# Antibody Fv design against an actinomycete DUF1876 domain-containing protein

Target sequence: MSSSHQTWKTKIDIEDEGRSCRAEARLQGKTSRGLVGEGSAQAKPGDEYDAAIGHELAAARALSDLSYQLLYQGARDIEAHTHQEVTELRER

Starting Fv (chains numbered sequentially; H: marks heavy-chain residues, L: light-chain residues, and unprefixed residues are the target's): VH: EVKLVESGGGLGQPGGSLRLSCATSGFAFSLYDMNWARQPPGKALEWLGFIMLSFRSGTTEYSASVKGRFTISRDNSQGILYLQMNTLRAEDSATYYCARLVGYEMSYWGQGTSVTVSS VL: DVLMTQTPLSLPVSLGDQASISCRFSQSLLFYEPEPKVEWYLQKSGQSPKLLIYKTSNRASGVPDRFSGSGSGTDFTLKISRVEAEDLGVYYCFQQDGHTGTFGGGTKLEIK

Co-folded model of the target and the binder:
């Protein structure tokens, strides 16, 4: 039996608007489409806006959201494969 | 099919304790933050607290109205959420709901269990 | 804690009217917080609440398109373009910021 190799890519798109930004982390290479993690950051009124800080925080939050969605999709896929309800899935 | 079923409600005494349970099925319980809310008769919903999903530490947070008196815990292997209610007060009389509130496209609520604390 | 004000408390309408419900909450003062997002729930008499809108503007599964949510910053709105009898009940906004959650005080949508 040969081993198999899979490569998935995550594309992070970041858009600024005023004193805030939004990030989308899209998973590519998986057969199921639509897994997009979302994150955002906004500076308070009166704070000096630093886009680089906003980008880092928004992107981190988007990646965290994507990771959660992927784990949830895994639980759903196990249920479809086993025809059994999944009540617990180990995170680690 | 997602199901949430609360139990353990009933009559309590001021200063006493009650423990509520929420039996869950139909979803990967350990992957979700779980919440308790209550609604006194004829009044608004009140969020009480939550317990985070396990890989985000399982940390709890509480509303100011119950912090220090109520404790939320979870048993991930059995899919059960708990609310330990100590130092009961008359204003704790309400229907208590367990819920999966923050999610994508769907939330799920139990049917509620009634708690009455005599004055 | 986040302070949340929902208005109006009671909203009498005739069937077919447009209805608008407002929710405002305090801005967090923490540095570089996520954009606030709200959920909207409908609770009919004797029932558990049901989700209508999540992430401010997305309709939950099975919710008719006459329901729309909007808003940003601290001000959020639920609109019903043409009220039907099945829409009557108490509406709640909800926000959770990863620490605490808050329901609005509710808006009773009822017939004039």
């Amino acid at each position: 039996m040969s081993s198999s190799h899979q490569t998935w890519k995550t594309k992070i798109d970041i858009e600024d608007e005023g004193r805030s930004c939004r990030a989308e982390a899209r998973l590519q290479g998986k057969t199921s489409r639509g897994l997009v993690g979302e994150g955002s950051a906004q500076a308070k009124p009166g704070d000096e806006y630093d886009a680089a800080i906003g980008h880092e925080l928004a992107a981190a939050r988007a990646l965290s959201d994507l990771s959660y969605q992927l784990l949830y999709q895994g639980a759903r896929d196990i249920e479809a494969h086993t025809h059994q309800e999944v009540t617990e899935l180990r995170e680690r | 099919e997602v199901k949430l079923v609360e139990s353990g409600g009933g009559l309590g005494q001021p200063g006493g304790s009650l423990r509520l349970s929420c039996a869950t099925s139909g979803f990967a319980f350990s992957l979700y933050d779980m919440n308790w809310a209550r609604q006194p008769p004829g009044k608004a919903l009140e969020w009480l607290g939550f317990i985070m999903l396990s890989f985000r530490s399982g940390t709890t947070e509480y509303s100011a109205s119950v912090k220090g008196r109520f404790t939320i815990s979870r048993d991930n292997s059995q899919g059960i959420l708990y609310l330990q209610m100590n130092t009961l007060r008359a204003e704790d009389s309400a229907t208590y709901y367990c819920a999966r509130l923050v999610g994508y496209e769907m939330s799920y609520w139990g049917q509620g269990t009634s708690v009455t604390v005599s004055s | 804690d986040v302070l949340m004000t929902q208005t109006p408390l009671s909203l009498p309408v005739s069937l077919g009217d447009q209805a608008s419900i407002s929710c405002r909450f305090s801005q967090s003062l923490l540095f570089y917080e996520p954009e606030p997002k709200v959920e909207w729930y409908l609770q009919k008499s004797g029932q558990s609440p049901k989700l209508l809108i999540y992430k401010t503007s997305n309709r939950a599964s099975g919710v008719p398109d006459r329901f729309s949510g909007s808003g940003s910053g601290t001000d959020f709105t639920l609109k019903i373009s043409r009220v039907e009898a099945e829409d009557l009940g108490v509406y709640y906004c909800f926000q959770q910021d990863g620490h605490t959650g808050t329901f609005g005080g509710g808006t009773k949508l009822e017939i004039k």

All structures here are computed, and each swap's effect is inferred from a predicted interface rather than measured.

## Round 1

Q: How does H:F55Y, in CDR-H2, compare with the starting design?

A: Predicted binding is about the same. H:Phe55 rests against Tyr68, Leu71 and Glu91, whereas the more polar tyrosine keeps only Glu91. Its contacts with the Tyr68 helix therefore seem dispensable here. The starting design remains the running best.

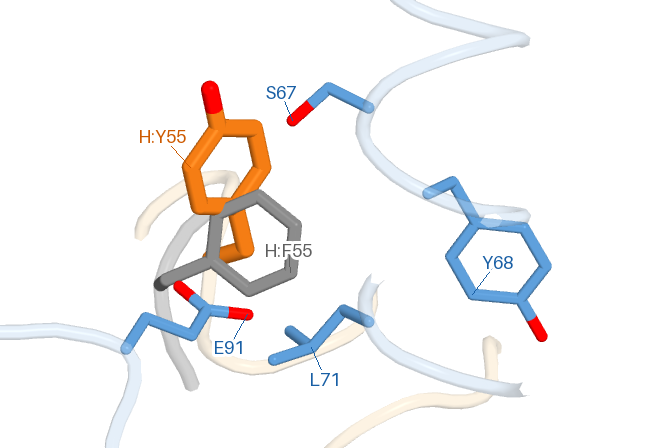
H:F55Y near Tyr68, Leu71 and Glu91, with the old side chain gray, the new one orange and target residues blue. Only one of the repeated predictions is pictured each time, with dashes for its possible hydrogen bonds; a bond that most other predictions lack is treated as absent in the text.

## Round 2

Q: What follows from L:E35I in CDR-L1?

A: The variant is predicted to bind more tightly and becomes the running best. L:Glu35 lies across strand residues Arg22, Ser40 and Gln42, forming a salt bridge with Arg22. Isoleucine gives up the bridge but keeps the packing and a backbone hydrogen bond to Ser40, and also reaches Ser20. A branched hydrophobic side chain probably covers this strand surface better. Elsewhere, H:Ser30 meets Glu88 and H:Arg56 hydrogen-bonds to Ser64, while L:Lys37 comes near the like-charged Arg22.

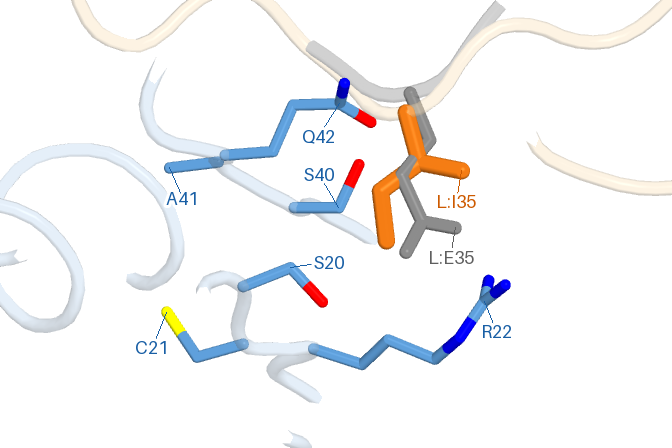
L:E35I beside Ser20, Arg22, Ser40 and Gln42.

## Round 3

Q: What happens with L:Q27Y/S28W/P36Y, all in CDR-L1?

A: This combination is predicted to bind worse and is dropped. L:Tyr27 sits against Pro45 as glutamine did, L:Trp28 loses serine's faint contact with Lys44, and L:Tyr36 only grazes Gln42, like proline before it. L:Pro34 gains a backbone hydrogen bond to Gln42, but L:Tyr32 loses one, and L:Phe31 leaves Lys44. The added rings may disturb the loop, though no single swap can be blamed.

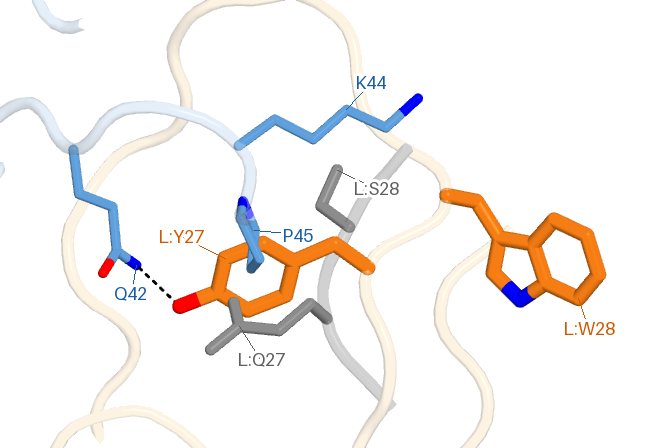
L:Q27Y/S28W with Gln42, Lys44 and Pro45.

## Round 4

Q: How does H:F55W fare?

A: The prediction is essentially level with the running best, which stays. Tryptophan packs against and hydrogen-bonds to Glu91 but, like tyrosine, lets go of Tyr68 and Leu71. H:Tyr32 picks up Tyr68, while L:Tyr32 loses its backbone bond with Gln42. The position appears to accept any of these aromatics.

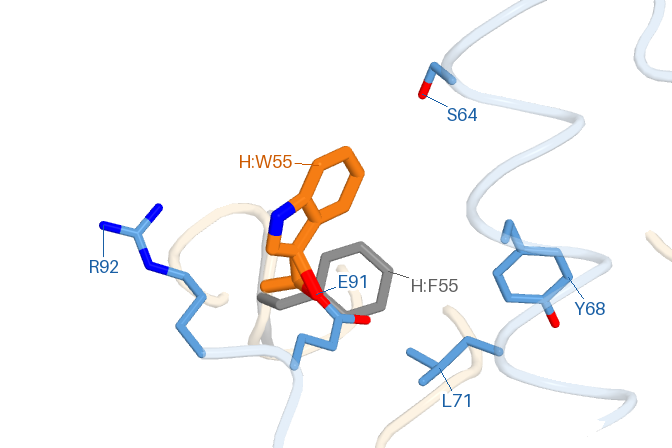
H:F55W among Tyr68, Leu71 and Glu91.

## Round 5

Q: What is the effect of combining H:L53A/F55L in CDR-H2 with L:I35P?

A: The design is predicted to bind far more weakly and is discarded. The model cannot place it reliably, so its contacts are unknown. The swaps shrink H:Leu53 and H:Phe55, both previously against Tyr68, and put proline where L:Ile35 bonds through its backbone to Ser40. Proline's rigid ring and missing amide hydrogen could disrupt that pairing, but the three effects cannot be separated.

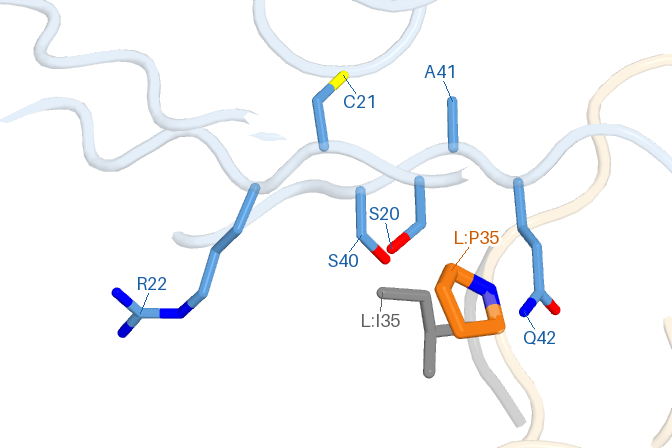
L:I35P with Ser20, Arg22, Ser40 and Gln42.

## Round 6

Q: What does H:Y104T do in CDR-H3?

A: It leaves predicted binding about where it was, and is not kept. H:Tyr104 hydrogen-bonds to Asp65 and leans on Tyr68 and Gln69, while the shorter threonine makes no lasting contact. The tyrosine apparently contributes less than its contacts suggest.

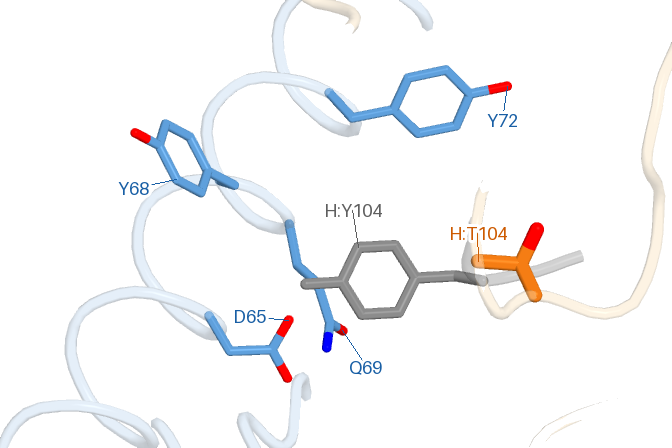
H:Y104T facing Asp65, Tyr68 and Gln69.

## Round 7

Q: And H:Y104H at the same position?

A: Again the predicted binding hardly moves, so the running best stands. Histidine restores a ring but holds none of tyrosine's contacts with Asp65, Tyr68 or Gln69. With threonine giving the same result, this position looks peripheral.

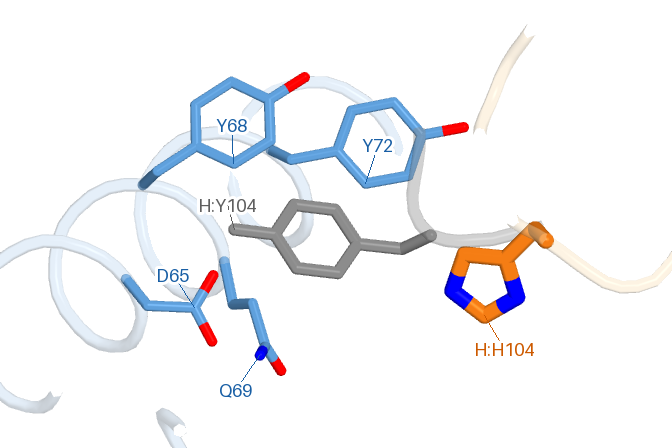
H:Y104H with Asp65, Tyr68 and Gln69.

## Round 8

Q: How does the design respond to L:K37L in CDR-L1?

A: It is predicted to bind more weakly, so lysine stays. L:Lys37 forms a salt bridge with Glu38 while lying close to the positive Arg22. Leucine removes both attraction and repulsion and finds no stable partner. The bridge likely outweighs the cost of the neighbouring charge.

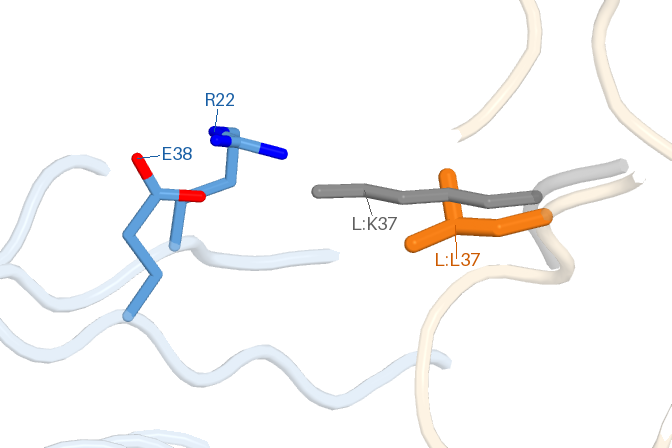
L:K37L near Arg22 and Glu38.

## Round 9

Q: What comes of H:R56F/Y104H together with L:F31S?

A: The trio is predicted to bind better, and all three swaps enter the running best. In CDR-H2, H:Phe56 trades arginine's hydrogen bonds with Ser64 for packing against Tyr68. In CDR-L1, L:Phe31 merely lay against Lys44 and Asp47, whereas serine hydrogen-bonds to the Lys44 backbone and to Asp47, a plausible fit for this charged loop. H:His104 only brushes Gln69, and H:Phe55 gains a backbone bond to Glu91. Since H:Y104H alone was neutral, the other two are the likelier contributors, but neither is isolated.

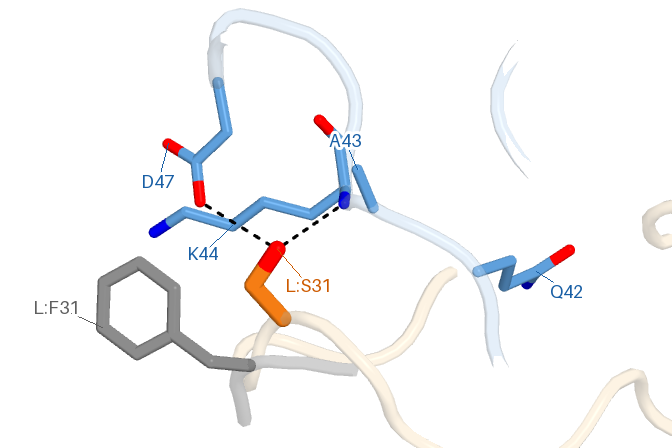
L:F31S beside Lys44 and Asp47.

## Round 10

Q: What results from L:E33G in CDR-L1?

A: This variant is predicted to bind much worse and is rejected; no dependable arrangement of the complex emerges. L:Glu33 pairs backbone to backbone with Gln42. Glycine could in principle do the same, so that contact alone does not explain the loss. Its flexibility may unsettle the loop that positions L:Tyr32 and L:Ile35.

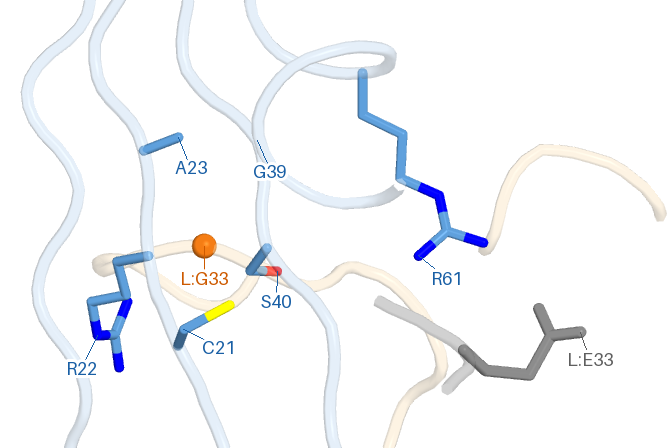
L:E33G laid onto the earlier design's pose, with Arg22, Ser40 and Arg61.

## Round 11

Q: Where does L:K55H, in CDR-L2, leave the design?

A: Predicted binding is comparable, and the swap is not adopted. The salt bridge from L:Lys55 to Glu38 disappears, and the shorter, mostly neutral histidine makes no consistent contact. Elsewhere, H:Leu31 gains Tyr72. Set beside round 8, this suggests that L:Lys37 is the more important partner for Glu38.

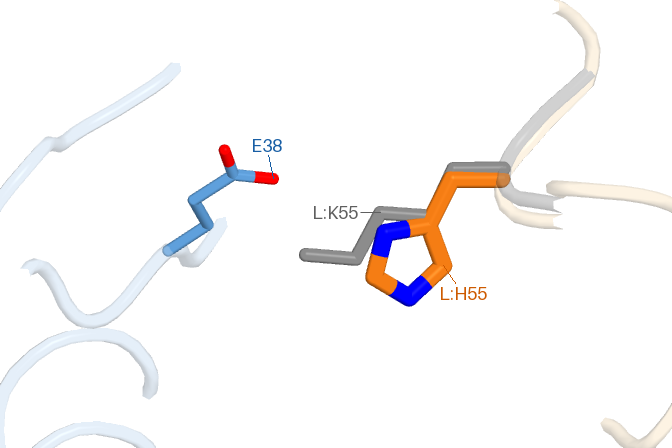
L:K55H opposite Glu38.

## Round 12

Q: What is the outcome of H:L53N in CDR-H2?

A: The new design is predicted to bind more tightly and takes over as the running best. H:Leu53 touched Tyr68, while asparagine lies against Leu71. CDR-H1 also changes partners: H:Gly26, H:Ala28 and H:Ser30 release their backbone bonds to Glu85, Val86 and Thr87 in the target's tail. Instead, H:Ala28 meets Glu79, and H:Tyr32 packs against Ala75 and hydrogen-bonds to Glu79. The gain may come from this closer seating on the helix more than from asparagine's own contact.

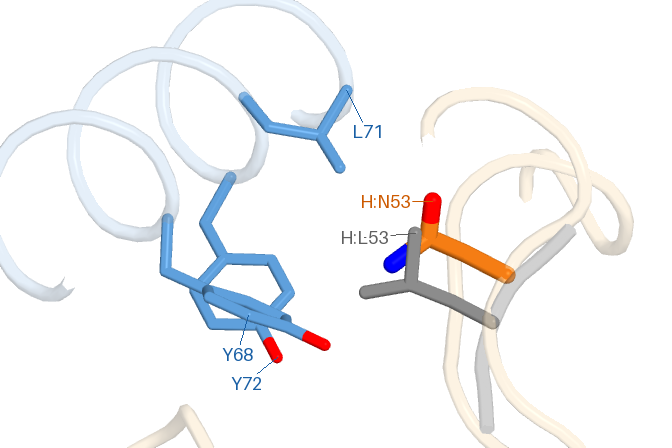
H:L53N with Tyr68, Leu71 and Tyr72.

## Round 13

Q: How does H:F56L compare with the running best?

A: It is predicted to bind worse, so phenylalanine is retained. H:Phe56 spreads over Ser67, Tyr68 and Leu71, but leucine scarcely reaches Tyr68. CDR-H1 loses contacts with Ala75 and Glu79 and returns to backbone pairing with the tail. A broad, flat ring seems to help hold the heavy chain on the helix, which hydrophobicity alone does not achieve.

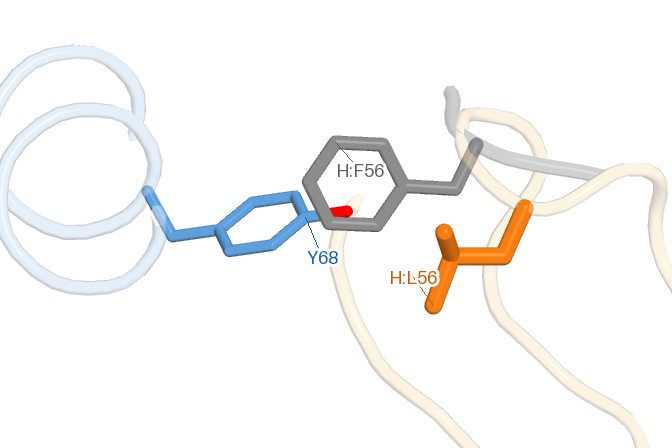
H:F56L near Tyr68, with the old binder laid onto the new pose.

## Round 14

Q: What do the CDR-L1 swaps L:L30T/Y32D/P34W produce?

A: They yield a design predicted to bind far worse, with no trustworthy docking, and are not carried forward. L:Leu30 only skims Lys44, and L:Pro34 rests on Arg61. L:Tyr32, however, nestles among Ala41, Tyr49, Ile53, Gly54 and Leu57, hydrogen-bonds to the Asp50 backbone, and bonds through its own backbone to Gln42 and Arg61. Putting a short, charged aspartate in that largely hydrophobic pocket is the likeliest cause, although the other swaps may contribute.

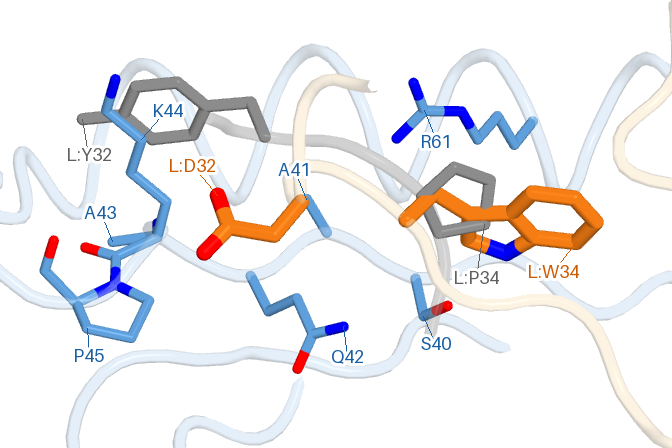
L:Y32D/P34W laid onto the earlier design's pose, with Ala41, Gln42 and Arg61.

## Round 15

Q: What is predicted for H:V102I in CDR-H3?

A: Binding is expected to be much the same, and valine stays. Both side chains make only glancing contact with Tyr72, so the extra carbon seems to find nothing to fill.

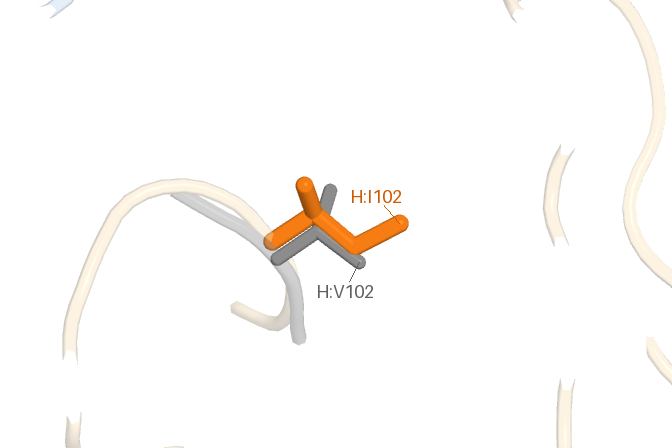
H:V102I, with no target residue close enough to be drawn.

## Round 16

Q: How does L:L29F, in CDR-L1, turn out?

A: There is no appreciable change in predicted binding, and the running best is unchanged. L:Leu29 hydrogen-bonds to Lys44 through its backbone, while phenylalanine keeps only a marginal contact there. Neither that bond nor the extra bulk appears to matter much.

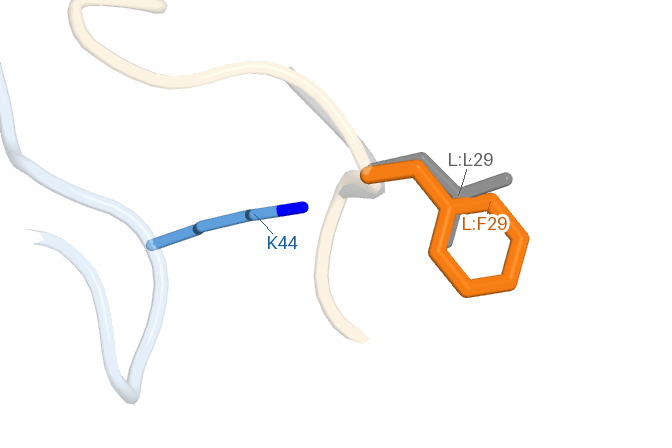
L:L29F next to Lys44.

## The overall best design

The best design is that of round 12, carrying H:L53N/R56F/Y104H and L:F31S/E35I. It is predicted to bind far better than the starting Fv, with moderate confidence in the modelled interface.

Final sequences: VH: EVKLVESGGGLGQPGGSLRLSCATSGFAFSLYDMNWARQPPGKALEWLGFIMNSFFSGTTEYSASVKGRFTISRDNSQGILYLQMNTLRAEDSATYYCARLVGHEMSYWGQGTSVTVSS VL: DVLMTQTPLSLPVSLGDQASISCRFSQSLLSYEPIPKVEWYLQKSGQSPKLLIYKTSNRASGVPDRFSGSGSGTDFTLKISRVEAEDLGVYYCFQQDGHTGTFGGGTKLEIK

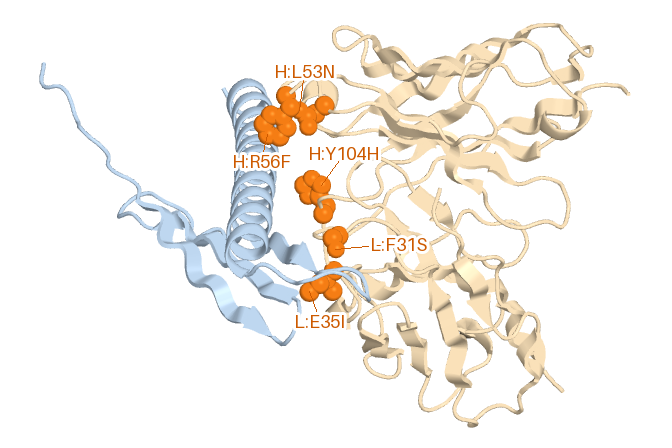
The whole final complex, with the target pale blue, the binder pale orange and side chains that differ from the start as orange spheres.

## What this target wants from a binder

The predictions favor a binder that grips two surfaces. On the first, CDR-L1 places an aromatic L:Tyr32 in the pocket by Ile53 and Leu57, a branched hydrophobic L:Ile35 over the strands, and a positive L:Lys37 beside Glu38. A small hydrogen-bonding L:Ser31 appears to suit the Lys44–Asp47 loop, though it is never tested alone.

On the second, the helix from Ser67 to Glu79, they favor an aromatic ring at H:56 and asparagine over leucine at H:53. In that arrangement H:Tyr32 reaches Glu79 and H:Asp33 hydrogen-bonds to Tyr68, and the design is predicted to bind better than when CDR-H1 pairs with the tail. H:55 accepts different aromatics, while H:102, H:104, L:29 and L:55 are indifferent to the swaps tried.

The predictions argue against glycine at L:33 and leucine at L:37 or H:56. On weaker evidence, drawn from combined swaps, they also discourage aspartate at L:32, proline at L:35 and crowding CDR-L1 with extra large rings.